The target is a thioesterase domain-containing protein from Hyphomicrobiales.

Target sequence: MSTGVPFLDHCGIERIFRQDGVCRVAVDPTPEKTNRVQAAHGGLLMTLLDAALAGACTSTLPEPQMVATVDMQVAFLTPGRGHLVAEGRLLKATKSLMFAEGEVRNAAGEIVAKASGQFWVLHGERVKAKLGSQSDV

Starting nanobody, numbered sequentially along the chain: QVQLQESGGGLVQSGGSLRLSCAASRNIDDFFLMGWYRQAPGNQRELVASINVQDDTQYVDSVKGRFTISRDIAENTVYLQMNSLNPEDTAVYYCKGAMTEGSYVVDYWGKGTQVTVSS

Structure prediction before any mutation:
């Protein structure tokens, strides 16, 4: 349920599912996370998508392996209102890079936003170097 | 069409060894995750071992130290070396490969190969 990632938990983002190249996360936007027309802010949607795509990538890696977002392109298609669910799917993996895509849907099943992105695999030795001081994570 | 074909099953005495092979009809690097699952009568199919494109491996606790999963990219084949077999390892073993087609993650399964370990 909780993601265990401070910023995602602060945003109210919850993990629903993460296995075998798929990740689903959800949020119910609070008023302070809305835009001028009281729909989910684009930044919240991007955060939700980044979590879903990165989670899809890490679902195939052993813990504590992580990924770093290299890039992500997002298209915003419909205002995001109410309960929002993002699903990310791993498209392809190499030793160093993973490619994922996904979308956010509302309770009516409409696509609110969609994304594709690249994620850099942080292998065990790289993870140790990144986590070598307590300020790295 | 994507096909996975298992081979190498059979009857073996307790303490013995078998090597399972899973031949794929396409480049196994196209599968971001491959693995071996097993199903004994009356049980759910369970993960035995998996391997990703990065060659990271995962094993269920009951087989750790006894089973080894590996890949041969040139032969488009995934192997499961099974050592120190015991009767509890008796099951149908299935190869699985996961990849994305269009907007869906798709699991491909082989037809299975029987492994029987006698006392």

All structures and binding outcomes here are computed predictions, and none has been measured.

## Mutant 1: F32Y, D56R, S103V

With F32Y, D56R and S103V, predicted affinity for the target drops. In the starting nanobody, F32 in CDR1 rests against the target's D20, G21, T60 and L90. D56 in CDR2 lies on the target's P62, and S103 in CDR3 makes a backbone hydrogen bond to its R89. The mutant cannot be placed reliably, so the added hydroxyl, the reversed charge and the branched side chain are all suspects. The starting sequence remains the working design.

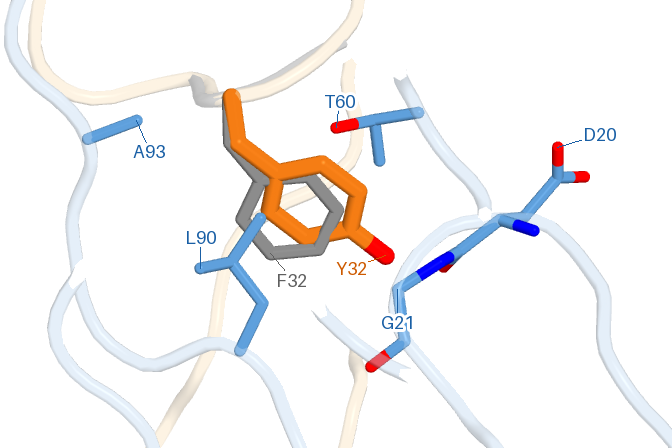
F32Y laid onto the earlier design's pose, with the old side chain gray, the new one orange, and target residues D20, G21, T60, L90 and A93 blue. The close-ups each come from a single predicted structure, whose polar contacts are dashed; the text goes by what most predictions agree on, which may be fewer bonds.

## Mutant 2: F32L, S103W

The F32L, S103W mutant appears to have lower predicted affinity than the working design. Leucine keeps position 32 hydrophobic but gives up the ring, while tryptophan puts a very large side chain where the binder's backbone meets the target's R89. Crowding there is plausible, though no dependable pose emerges to show it. Neither swap is kept.

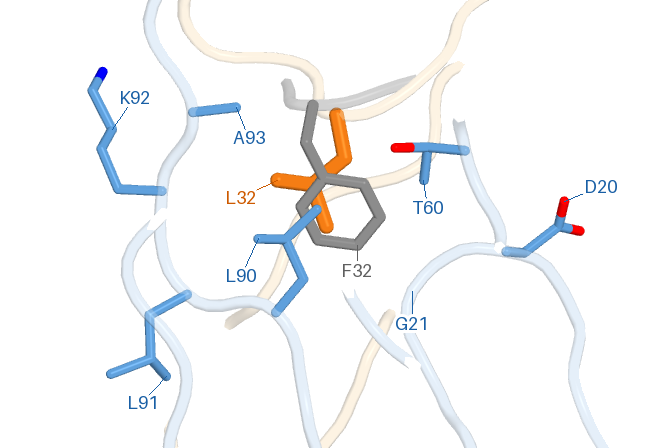
F32L beside target residues D20, G21, T60 and L90 to A93.

## Mutant 3: N52S, G102A, S103A

Judged against the working design, the N52S, G102A, S103A mutant has a looser predicted hold. The binder's N52, in CDR2, hydrogen bonds to the backbone of the target's T60, which a shorter serine may not reach. G102 only grazes the target's E101, but replacing it could restrict how CDR3 bends beside position 103. The mutant's position is uncertain, and all three swaps are dropped.

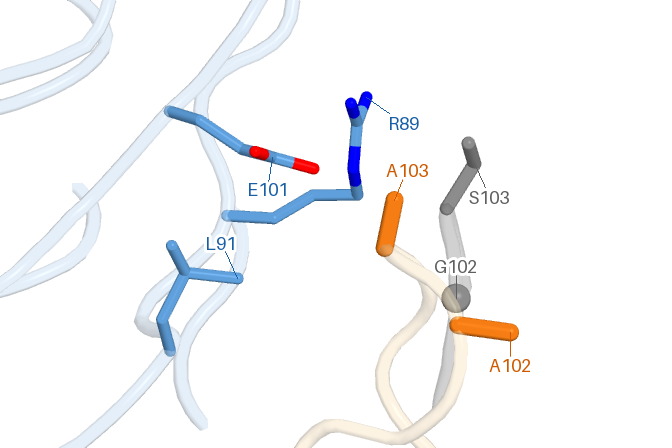
S103A and G102A with the target's R89, L91 and E101.

## Mutant 4: S103G, Y104R

Together, S103G and Y104R are expected to leave the nanobody better able to bind. Glycine keeps the backbone hydrogen bond to the target's R89, so that bond needs no serine side chain. Arginine at 104 only skims R89, as tyrosine did, and the binder's F32 loses touch with the target's D20.

These contacts don't explain the gain, although glycine may let the loop settle more comfortably. Both swaps enter the working design.

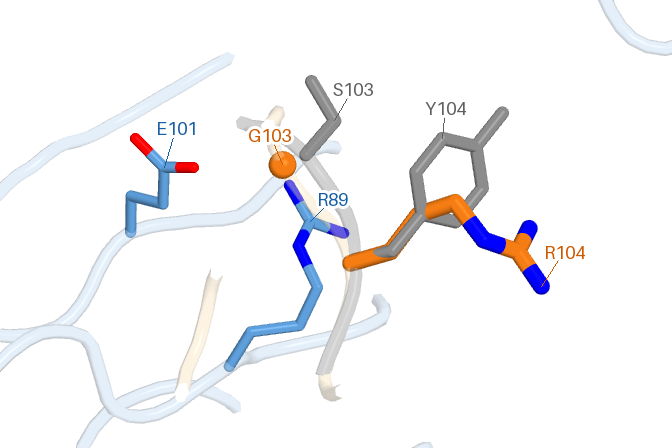
S103G and Y104R near the target's R89 and E101.

## Mutant 5: F32L, V53F, R104S

Introducing F32L, V53F and R104S badly impairs predicted binding. The binder's V53, in CDR2, sits against the target's A93 and T94, and phenylalanine may be too big for that spot. The other swaps remove the ring lying on the target's G21, T60 and L90, and the charge at binder position 104. With no trustworthy pose to separate these effects, the working design stays as it is.

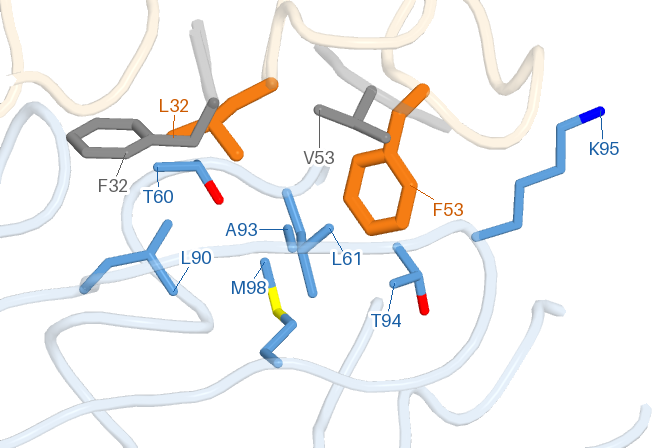
V53F and F32L among target residues including T60, L90, A93 and T94.

## Mutant 6: F32L, Q58K

F32L with Q58K makes predicted binding weaker. Leucine holds on to the target's L90 and picks up K92, but leaves G21 and T60. In CDR2, Q58 had brushed the target's P62, whereas lysine finds no lasting partner. The lost contacts could account for the decline, but neither swap is tested alone, and neither is carried forward.

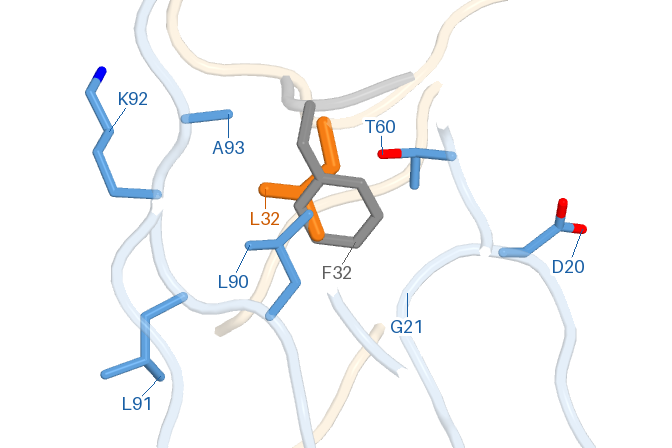
F32L with the target's D20, G21, T60 and L90 to A93.

## Mutant 7: F32L, N52Y, T100H

With F32L, N52Y and T100H, predicted affinity falls sharply. The binder's T100, in CDR3, hydrogen bonds to the backbone of the target's L90 and nestles against L91, while N52 bonds to the backbone of the target's T60. Bonds to a backbone demand close approach at the right angle, so rings at both positions could well disrupt them. That is an inference, since the mutant has no clear placement. The swaps are discarded.

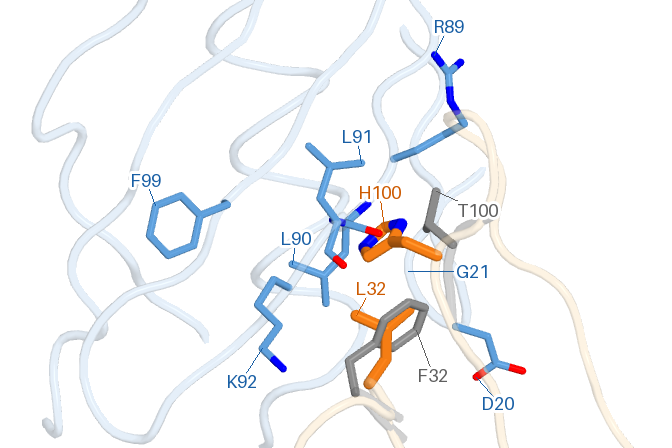
F32L and T100H laid onto the earlier design's pose, near target residues including G21, L90, L91 and K92.

## Mutant 8: D29Y, L33K

The computed affinity of the D29Y, L33K mutant looks far lower than the working design's. Both positions are in CDR1, where D29 sits at the fringe of the target's K92 and A93, and L33 leans on its D20. Lysine might seem a natural partner for D20, but no convincing complex forms. The swaps remove an acid near the target's K92 and add a positive charge, which may suit this lysine-bearing surface poorly. Both are left behind.

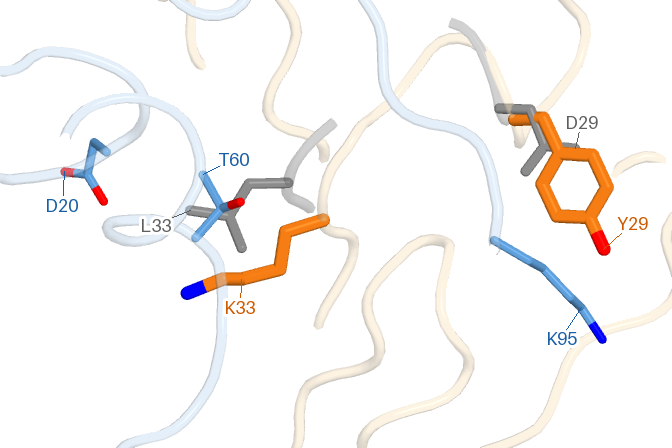
D29Y and L33K with the target's D20, T60 and K95.

## Mutant 9: Q54H, G103L

Next to the working design, the Q54H, G103L mutant has a much looser predicted grip. Q54, in CDR2, hydrogen bonds to the backbone of the target's T94 and lies along K95, a reach that the stiffer histidine may not reproduce. Leucine adds bulk at the binder's backbone bond to the target's R89. The pose is unresolved, but every mutant so far that enlarges or replaces the starting serine with a hydrophobic residue has lost ground. The working design is unchanged.

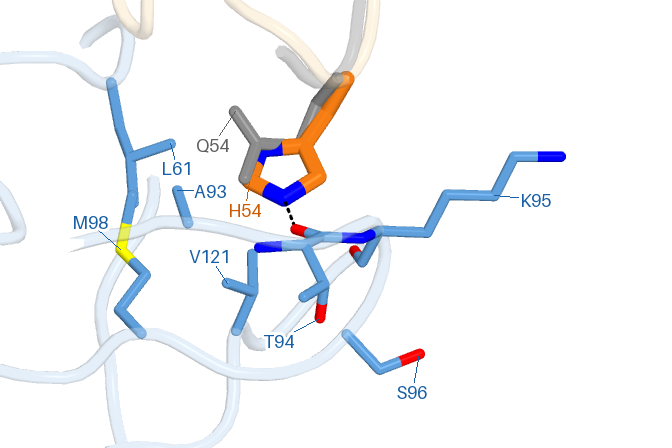
Q54H beside target residues including A93, T94 and K95.

## Mutant 10: N52L, V105A

N52L and V105A are predicted to leave the nanobody far less able to bind. Leucine is close to asparagine in size, but its side chain cannot hydrogen bond to the target's T60 backbone. Alanine shrinks the CDR3 side chain that covers the target's V22 and R89. Either loss could matter, and the modelled complex is too uncertain to decide. Neither swap stays.

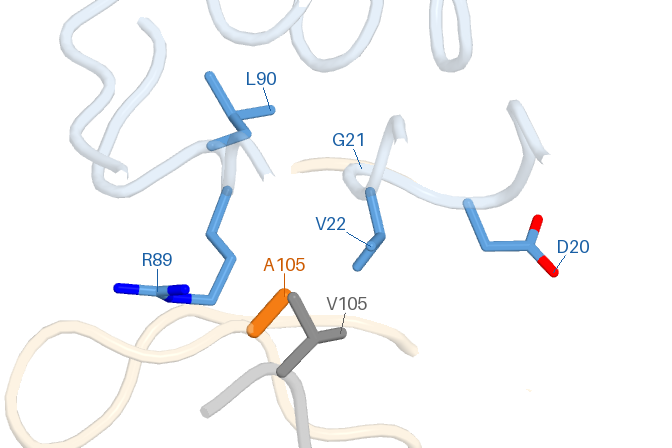
V105A with the target's D20, G21, V22, R89 and L90.

## Mutant 11: F32L, A98V, V105P

Introducing F32L, A98V and V105P improves predicted binding. Leucine again trades the target's G21 and T60 for K92 while keeping L90. This time, proline at binder position 105 covers G21 as well as V22 and R89. Valine at 98, also in CDR3, reaches the target's D20, where alanine had no steady contact, although the binder's L33 lets go of D20.

The binder's R104 now forms a salt bridge with the target's E87 and lies against R89, despite their shared positive charge. Proline may hold the loop in a shape that allows this, but the credit belongs to the group. All three swaps join the working design.

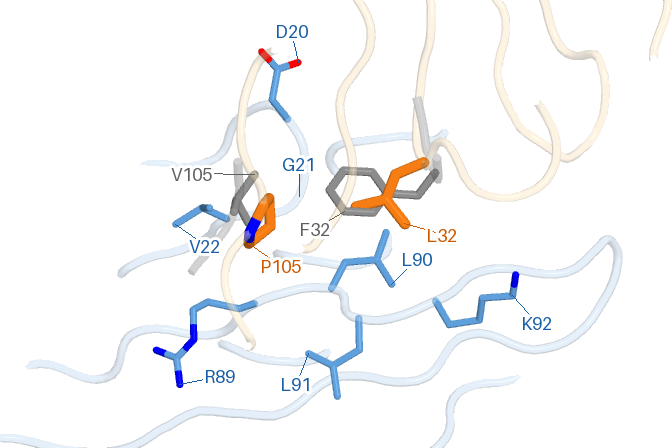
F32L and V105P against the target's D20 to V22 and R89 to K92.

## Mutant 12: L32F, R104Q

L32F with R104Q makes little difference to predicted binding. Phenylalanine returns to the target's G21, T60 and L90, and the binder's L33 regains D20. Glutamine gives up the salt bridge to the target's E87, but also ends the like-charge encounter with R89. Gains and losses may cancel, and the salt bridge seems dispensable in this setting. The working design keeps L32 and R104.

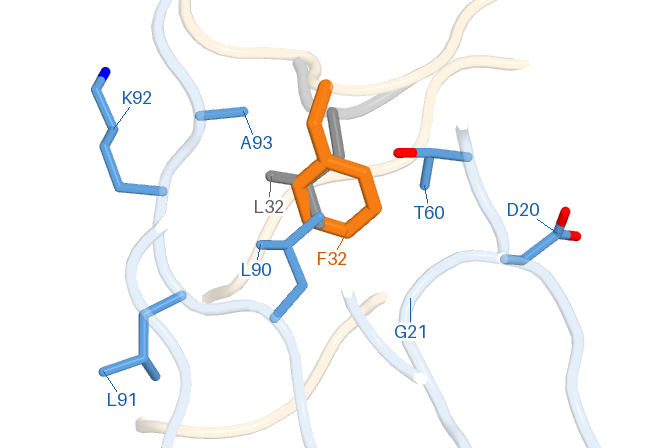
L32F beside the target's D20, G21, T60 and L90 to A93.

## Mutant 13: V53A, D56S

With V53A and D56S, predicted affinity holds about level. Alanine still touches the target's A93 but no longer reaches T94, and serine rests on the target's P62 as aspartate did. Both CDR2 positions appear to tolerate a smaller side chain. With no clear gain, the pair is not adopted.

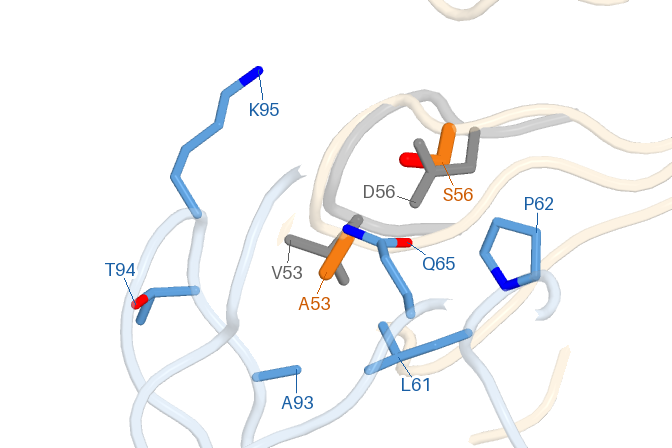
V53A and D56S near target residues including P62, Q65, A93 and T94.

## Mutant 14: D56S, M99I

The D56S, M99I mutant seems to match the working design in predicted affinity. Serine again preserves the contact with the target's P62, which suggests that the charge at binder position 56 is not needed. At 99, in CDR3, neither methionine nor isoleucine engages the target consistently. The working design stands.

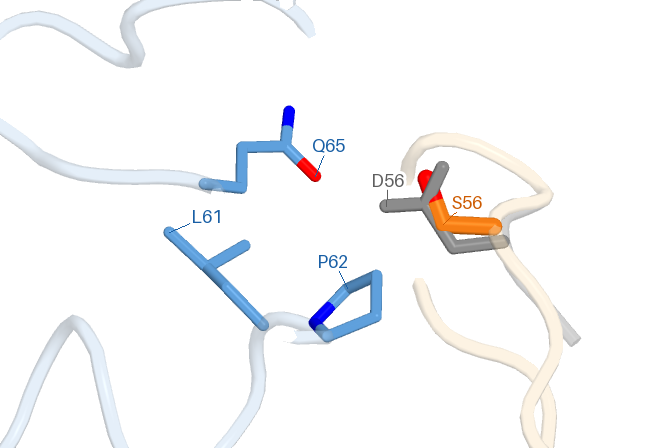
D56S with the target's L61, P62 and Q65.

## Mutant 15: Q58K, M99L

Against the working design, the Q58K, M99L mutant's predicted hold is neither clearly firmer nor looser. The binder's Q58 by now rests on the target's P62, and lysine gives up that contact at little apparent cost. Leucine at 99 stays out of the interface, like methionine. Both positions look peripheral, and the swaps are set aside.

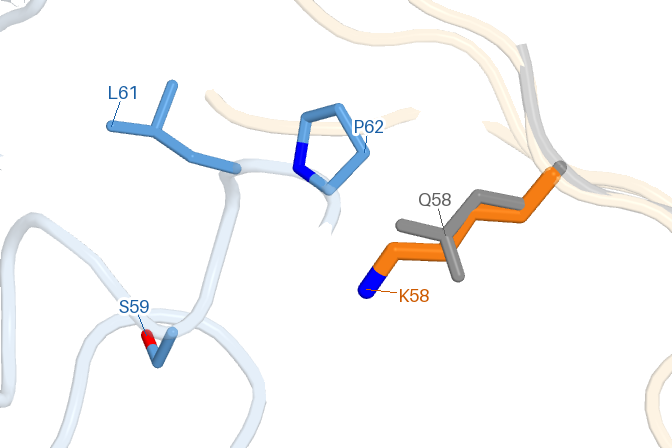
Q58K near the target's S59, L61 and P62.

## Mutant 16: L32I, T100S, P105L

L32I, T100S and P105L are expected to leave the nanobody much less able to bind. Isoleucine moves the branch point of the side chain facing the target's L90 and K92. Serine keeps the hydroxyl of T100 but lacks a methyl group that may help it fit against the target's L91. Leucine replaces the rigid ring over the target's G21, V22 and R89. All three alter the fit around the same target strand, but without a reliable pose none can be singled out. None is kept.

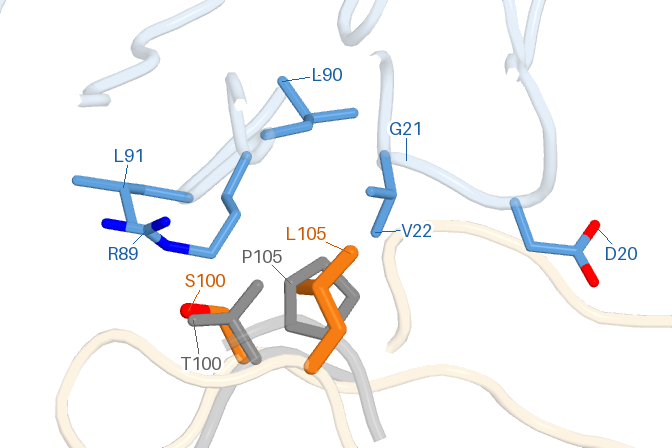
P105L and T100S beside the target's D20 to V22 and R89 to L91.

## Mutant 17: D56S, D107P

Introducing D56S and D107P strengthens predicted binding. Serine stays on the target's P62 and now also hydrogen bonds to Q65. In CDR3, D107 had placed a negative charge near the target's D20, and proline removes it while making only glancing contact.

Because D56S brought no gain in its two earlier pairings, relief of that repulsion is an appealing explanation. Still, the bond to Q65 is new, and D107P is not tested alone. Both swaps go into the working design.

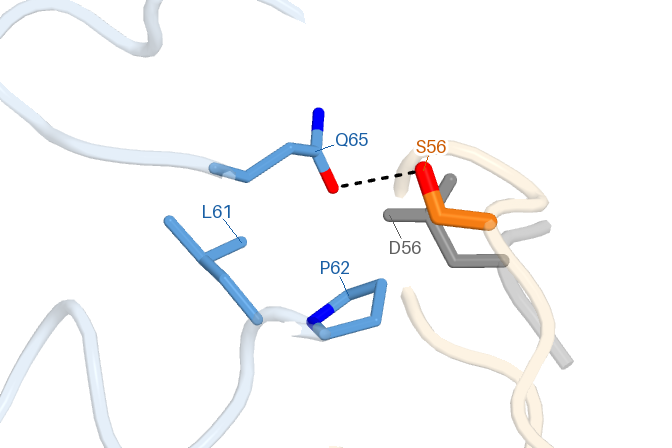
D56S beside the target's L61, P62 and Q65.

## Mutant 18: D30E, V53W, S56N

D30E, V53W and S56N make predicted binding much weaker. The binder's D30, in CDR1, forms a salt bridge with the target's K92, which the longer glutamate fails to keep. Asparagine stays on the target's P62 but loses the bond to Q65. Tryptophan spreads across the target's T60, L61, A93, T94 and M98, and hydrogen bonds to the T94 backbone.

Its neighbours pay a price. The binder's Q54 shifts its hydrogen bond from the target's T94 backbone to that of K95 and stops lying along K95, while L32 loses the target's K92. A large side chain may thus gain surface while displacing better-placed contacts. The swaps are rejected.

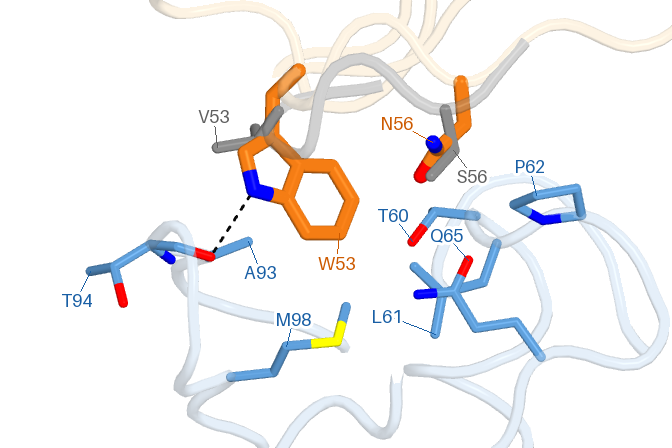
V53W and S56N among target residues including T60, P62, Q65, T94 and M98.

## What this target wants

The best design overall is mutant 17, which carries F32L, D56S, A98V, S103G, Y104R, V105P and D107P and is predicted to bind far better than the starting nanobody.

Final sequence: QVQLQESGGGLVQSGGSLRLSCAASRNIDDFLLMGWYRQAPGNQRELVASINVQDSTQYVDSVKGRFTISRDIAENTVYLQMNSLNPEDTAVYYCKGVMTEGGRPVPYWGKGTQVTVSS

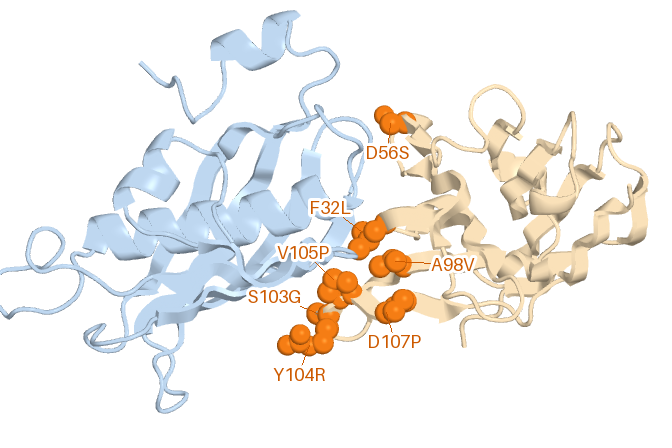
The whole final complex, with the target pale blue, the binder pale orange and the side chains that differ from the start as orange spheres.

The predictions favor a compact CDR3 against the target's strand at R89 to L91. That means threonine at 100 to bond with the L90 and L91 backbone, glycine at 103 for the backbone bond to R89, and proline at 105 over G21, V22 and R89. Arginine at 104 can pair with the target's E87, though it may be optional. Around the target's D20, the favored binder has K96 for a salt bridge, valine at 98 and no acid at 107.

In CDR1, the models favor aspartate at 30 for the target's K92, leucine or phenylalanine at 32 against L90, and leucine at 33, which ends up on T60. In CDR2, they favor N52 and Q54 for bonds to the target's T60 and T94 backbone, valine or alanine at 53, and serine at 56 beside P62 and Q65. Binder positions 58 and 99 look more forgiving.

Since the swaps all came in groups, the warnings are inferences too. The predictions argue against aromatic bulk at binder position 53, large side chains at 103, and replacing the residues that bond to the target's backbone.